The target was a stress-response A/B barrel domain-containing protein from the Terrabacteria group.

Target sequence: MIRHIVAWNFREEFSEEENKKYAEEIKRELENLKNLIDGIVSLEVLIKPMFSSDADILLDSVFVSEEAYKAYQTHPEHVRVGTDIVRPRTCNRRCLDFYVNE

Starting binder sequence: QSALEIARMRREFRRVVDEAAAEHGEEFEQLRDSLEEMAANPGGIPDALYSAKSIYEALSNNELV

All structures and binding effects described here were computed, not measured, and would need to be confirmed by experiment.

## Round 1: N62→D

Binder N62, in the C-terminal loop, donated or accepted a hydrogen bond with target R93 and was changed to aspartate. Predicted binding was reduced. D62 made no lasting target contact, although a carboxylate can pair with arginine. The loop may not have placed the new charge suitably.

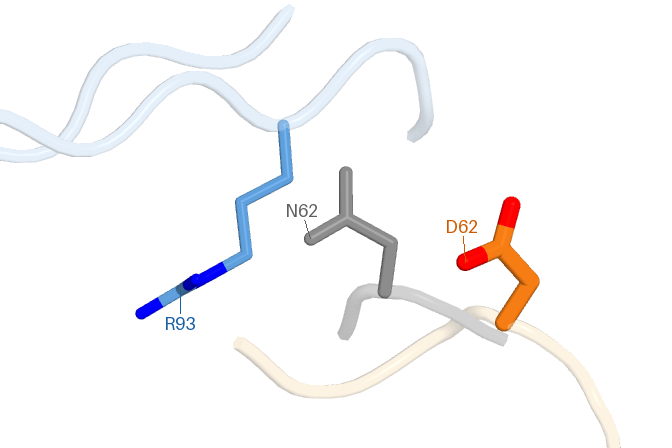
N62→D beside target R93, with the old side chain in gray, the new one in orange and target residues in blue. These views use one predicted model apiece and draw its polar contacts as dashes; the text follows the consensus of the predictions, so the two can differ.

## Round 2: Y50→W

Y50, in binder helix 3, lay against target P76, V79 and R80 and hydrogen-bonded to the R80 backbone. With tryptophan in its place, predicted binding was reduced. W50 kept V79 and R80 but lost P76 and the hydrogen bond. Binder L64 gained contact with target Q73, while binder S34 lost its hydrogen bond to target T74. The larger ring probably fitted this surface less well.

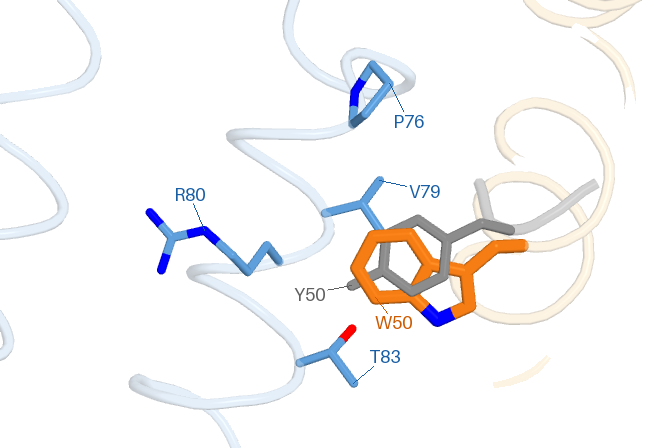
Y50→W with target P76, V79, R80 and T83.

## Round 3: A58→D

Aspartate replaced A58, a binder helix 3 residue that only grazed target R87. Predicted binding was greatly reduced, and the binder could not be placed reliably. Despite the nearby arginine, the site may have lacked room or solvent access for a carboxylate.

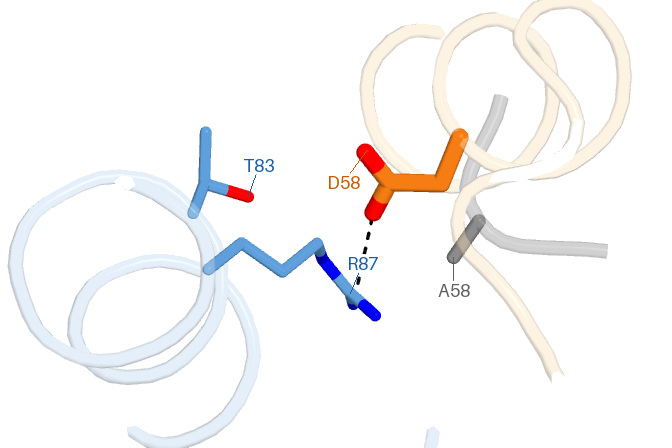
A58→D with target T83 and R87.

## Round 4: E63→K

The binder's loop residue E63 rested against target R87. Reversing its charge reduced predicted binding. K63 had no stable contact, and binder N62 and L64 lost their hydrogen bonds to target R93. Binder L31 also left target K70, though binder I55 reached target V79. Repulsion from the target's arginines plausibly displaced the loop.

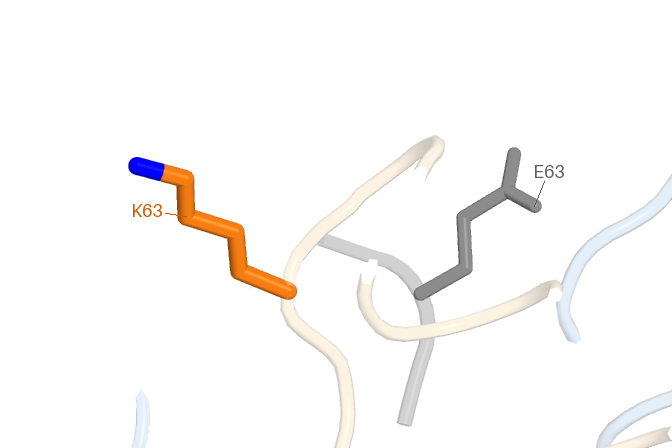
E63→K, with the old binder overlaid on the new pose and no target residue near enough to draw.

## Round 5: E57→R

E57, in binder helix 3, made marginal contact with target R87 and was mutated to arginine. The result was reduced predicted binding. R57 found no steady partner, and binder L31, N62 and V65 lost contacts with target K70, R93 and W8, respectively. Binder E37 also came near the like-charged target E67. A positive charge was probably ill-suited to the neighborhood of R87.

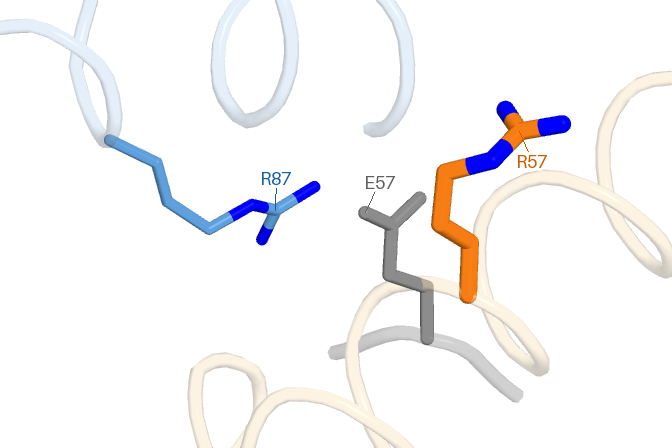
E57→R with target R87.

## Round 6: Y50→R

Arginine was substituted for binder Y50, the ring covering target P76, V79 and R80. Predicted binding was essentially unchanged, and the starting design remained the current lead. R50 traded the ring's contacts for a salt bridge with target D84. Binder Q30 gained a hydrogen bond to target K70, and binder S54 bonded to target T83 and R87. Binder L31 and S34 lost contacts with target T74, as did binder V65 with target G82. The polar gains appeared to offset the losses.

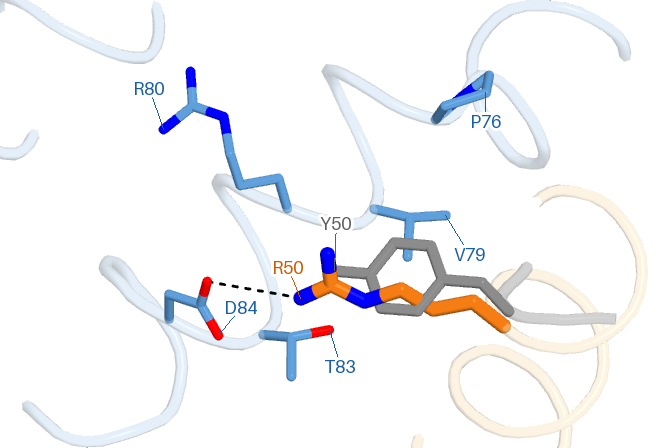
Y50→R with target P76, V79, R80, T83 and D84.

## Round 7: S51→F

Binder S51, in helix 3, hydrogen-bonded to the backbone of target T74. Phenylalanine here greatly reduced predicted binding. No dependable model of the complex emerged. The mutation removed the hydroxyl and probably forced a bulky ring into a tight space.

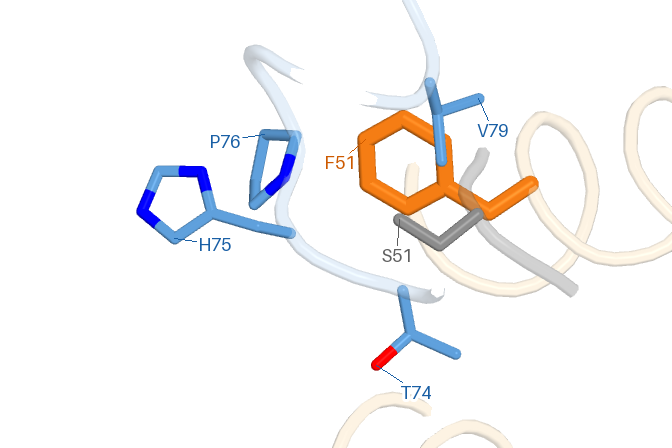
S51→F with target T74, H75, P76 and V79.

## Round 8: L64→E

Binder L64, which bonded to target R93 through its own backbone, became glutamate. Predicted binding stayed about the same, and the mutation was not kept. E64 lay against R93 and formed a salt bridge, but binder N62 lost its bond to that arginine. Binder S34 switched its hydrogen bond from target T74 to the K70 backbone, binder L31 left K70, and binder I55 met target V79. The new ion pair seemed to replace existing interactions without adding to them.

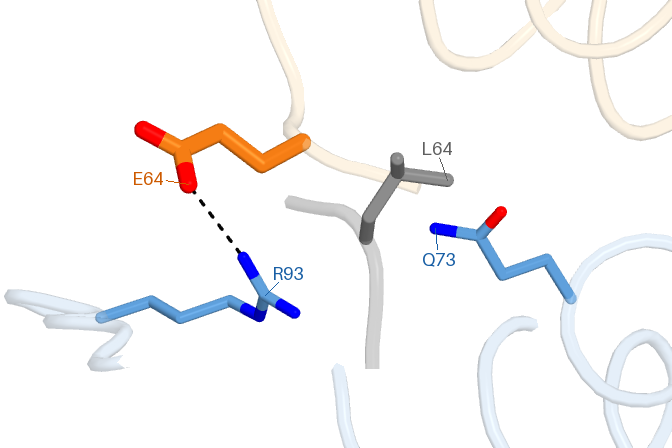
L64→E with target Q73 and R93.

## Round 9: E57→R and A58→V

Binder E57 and A58, both at the fringe of target R87, were changed together. Predicted binding was sharply reduced, leaving no trustworthy pose. Because E57→R alone had cost less, valine probably added to the damage. Its branched side chain is larger than alanine and less suited to a helix.

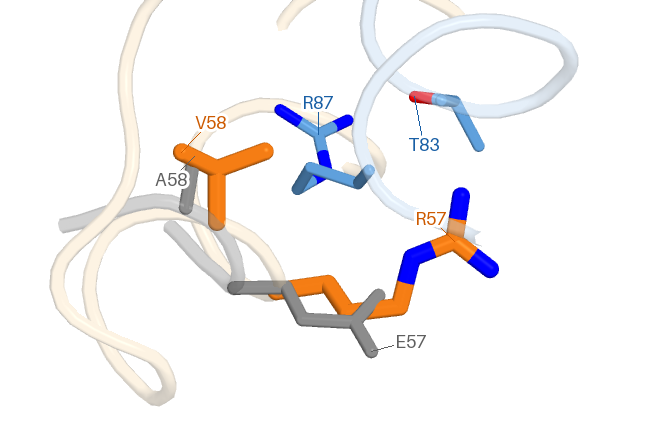
E57→R and A58→V with target T83 and R87.

## Round 10: Q30→E

Q30, in binder helix 2, lightly brushed target K70 and was replaced by glutamate. Predicted binding improved, and this design became the current lead. E30 formed a salt bridge with K70, which apparently outweighed its proximity to the negatively charged target E66. The mutation supplied a complementary charge with almost no change in shape.

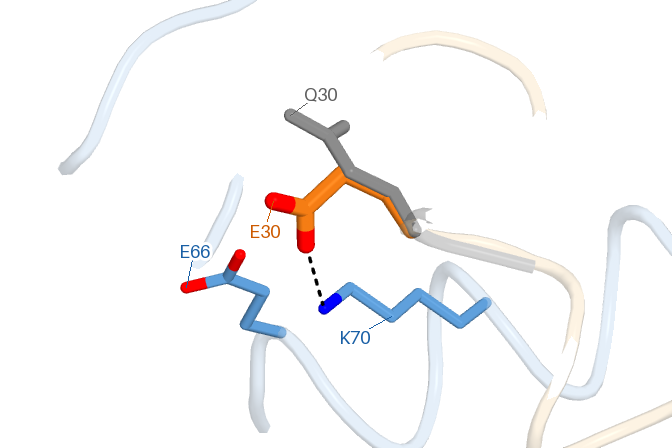
Q30→E with target E66 and K70.

## Round 11: L31→K and D47→N

Binder L31, in helix 2, nestled against target K70, Q73 and T74, while binder D47, in helix 3, touched target P76. Mutating both greatly reduced predicted binding, and the binder's position became uncertain. Replacing nonpolar packing with a positive charge beside K70 was a plausible cause, but neither mutation was tested alone.

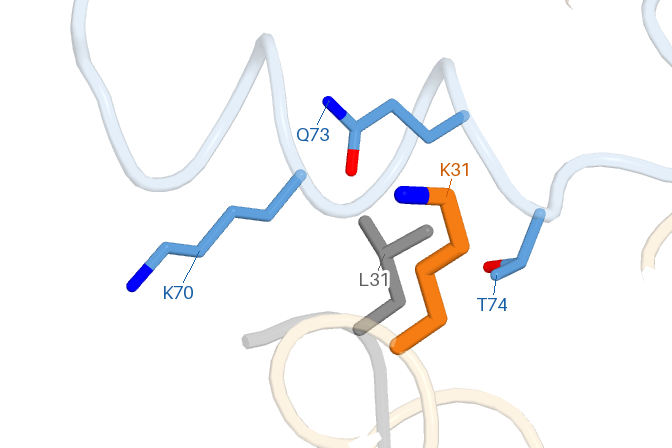
L31→K with target K70, Q73 and T74.

## Round 12: E30→R and L35→F

This round altered binder E30, the partner of target K70, and binder L35, which contacted target T74 from helix 2. Predicted binding was heavily reduced, with no reliable arrangement of the chains. Arginine may have repelled K70, and phenylalanine may have crowded T74. Their effects could not be separated.

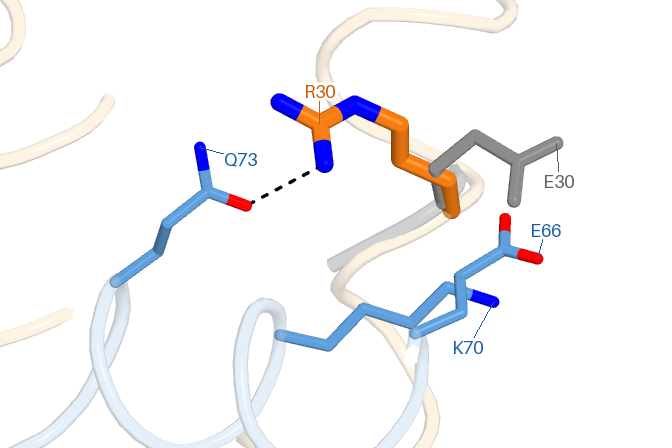
E30→R with target E66, K70 and Q73.

## Round 13: E63→Q

In the current lead, binder E63 touched target R87 and formed salt bridges with it and target R11. Its conversion to glutamine greatly reduced predicted binding. Q63 stayed against R87 and bonded to it through the binder backbone, but the salt bridges vanished, along with one between binder E57 and R87. Since the shapes are similar, the negative charge was probably what mattered.

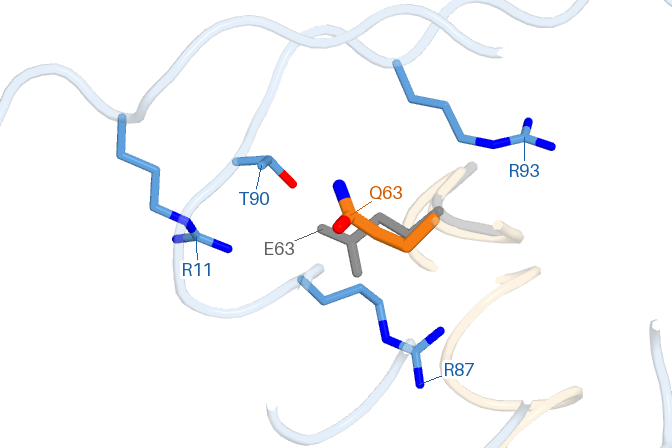
E63→Q with target R11, R87, T90 and R93.

## Round 14: S34→N and S54→G

Binder S34, in helix 2, sat against target T74, and binder S54, in helix 3, skimmed target V79, T83 and R87. Together, the mutations improved predicted binding and were carried into the current lead. N34 reached target K70 as well as T74, while G54 remained in slight contact with V79 and T83. Binder V65 lost a backbone hydrogen bond to target H4. Wider coverage by asparagine or a closer approach at glycine could have helped, but neither was isolated.

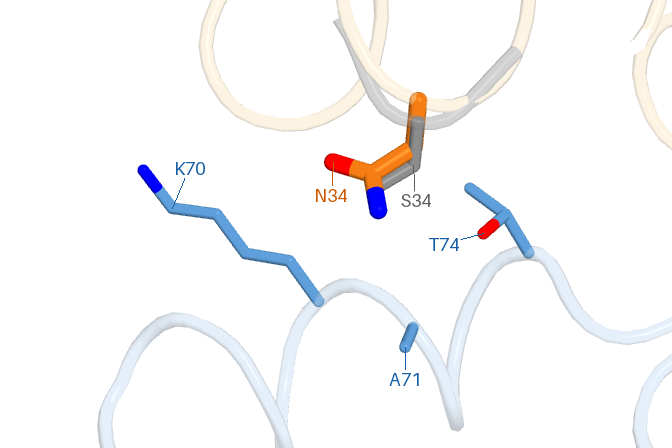
S34→N with target K70, A71 and T74.

## Round 15: Y50→F

Binder Y50 still lay across target P76, V79 and R80, now without its hydrogen bond. On removal of its hydroxyl, predicted binding was greatly reduced. F50 retained the same contacts. Elsewhere, binder E63 lost its salt bridge to target R11, binder L64 lost contact with target Q73, and binder N34 exchanged packing against target K70 for a bond to its backbone. The local contacts did not explain so large an effect.

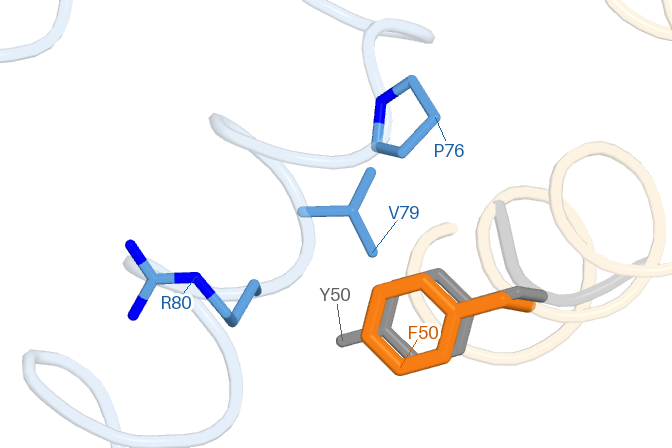
Y50→F with target P76, V79 and R80.

## Round 16: E63→I and L64→M

Binder E63 paired with target R11 and R87, while binder L64 touched target Q73 and bonded through its backbone to target R93. The double mutant showed much reduced predicted binding. I63 still touched R87 but had no salt bridges, and M64 kept only the backbone bond. Binder N62 and V65 lost hydrogen bonds to R93 and Q73, respectively, although binder N34 gained one to the target K70 backbone. Loss of charge at position 63 was the likeliest cause, given the earlier variants, but methionine may have contributed.

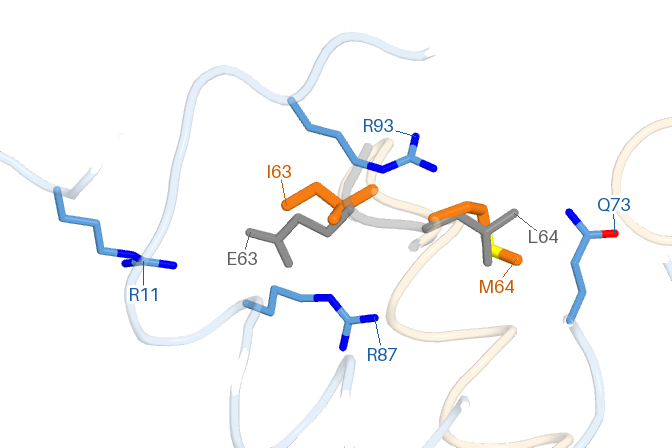
E63→I and L64→M with target R11, Q73, R87 and R93.

## Round 17: E30→I and G54→A

Binder E30 paired with target K70 near target E66, and binder G54 lay at the edge of target V79 and T83. Changing both left predicted binding roughly unchanged, so the current lead stood. I30 only grazed K70, shedding both the salt bridge and the like-charge contact, while A54 additionally brushed target R87. Binder A58 settled against R87 and binder V65 regained its bond to target H4, but binder Y50 left target P76. These changes may have balanced, suggesting that the K70 salt bridge was not indispensable.

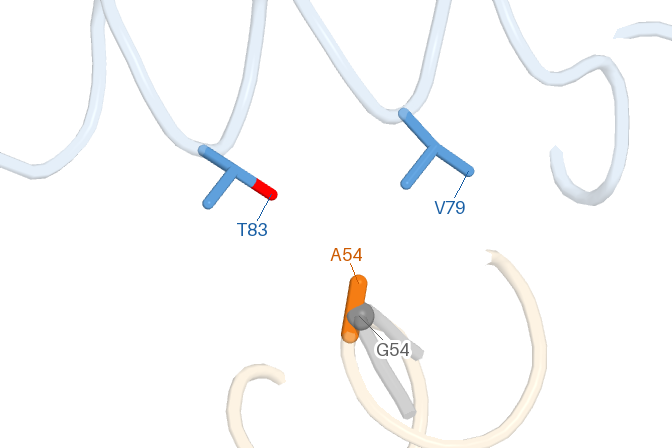
G54→A with target V79 and T83.

## Round 18: D33→P and P46→A

Neither binder D33, in helix 2, nor binder P46, in helix 3, had a persistent target contact. With both mutated, predicted binding improved, and the design became the current lead. The new residues also stayed clear of the target, but binder V65 recovered its backbone hydrogen bond to target H4. Moving a proline between helices may have adjusted the binder's shape, although the contacts did not establish a cause.

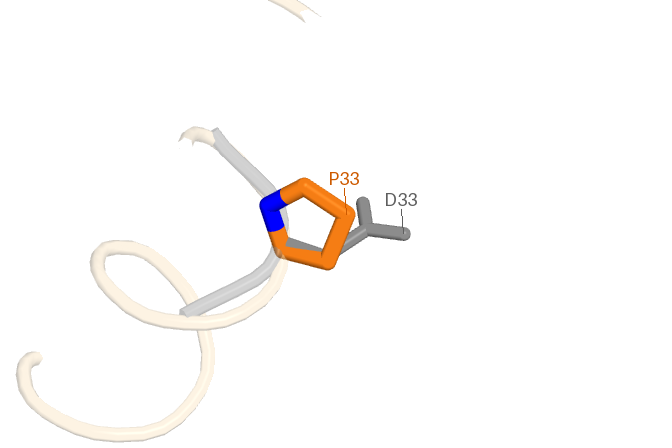
D33→P, with no target residue near enough to draw.

## The final design and what the target favors

The round 18 design was the best overall, carrying Q30→E, D33→P, S34→N, P46→A and S54→G. Its interface was modelled with confidence, and its predicted binding was greatly improved over the start.

Final binder sequence: QSALEIARMRREFRRVVDEAAAEHGEEFEELRPNLEEMAANPGGIADALYSAKGIYEALSNNELV

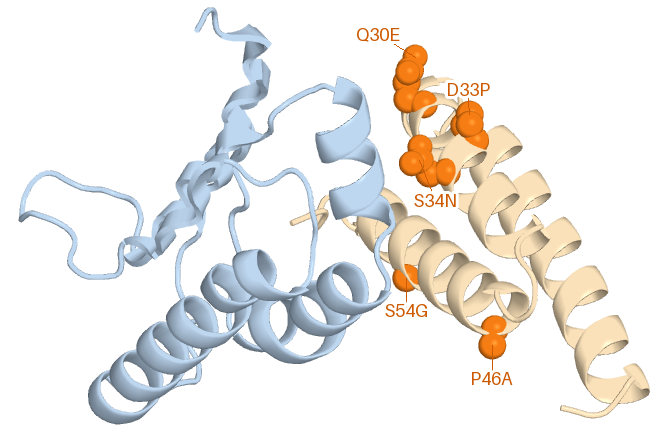
The final complex, with the target in pale blue, the binder in pale orange and the mutated side chains as orange spheres.

The predictions favored close packing along the target's helical surface from K70 to R80. Binder L31, N34, L35 and I55 surrounded target T74, and the small, polar S51 bonded to its backbone. Binder M38, D47 and Y50 covered target P76. Tyrosine suited position 50 better than the other aromatics tried, though arginine was tolerated by reaching target D84. Position 54 accommodated small residues, and position 58 favored alanine.

The predictions also favored acidic binder residues facing the target's basic ones: above all E63 at R11 and R87, with E57 at R87 and the more replaceable E30 at K70. Further acids at positions 58, 62 and 64 brought no benefit. At the binder's C terminus, N62 and the L64 backbone held target R93. The nonpolar V65 fitted against target W8, H78, G82 and V86, with its backbone bonded to H4, Q73 and H78.

The changes to avoid, by these predictions, were removing the negative charge at binder position 63, placing positive charge near target R87, enlarging binder residues 51 or 58, and removing the Y50 hydroxyl.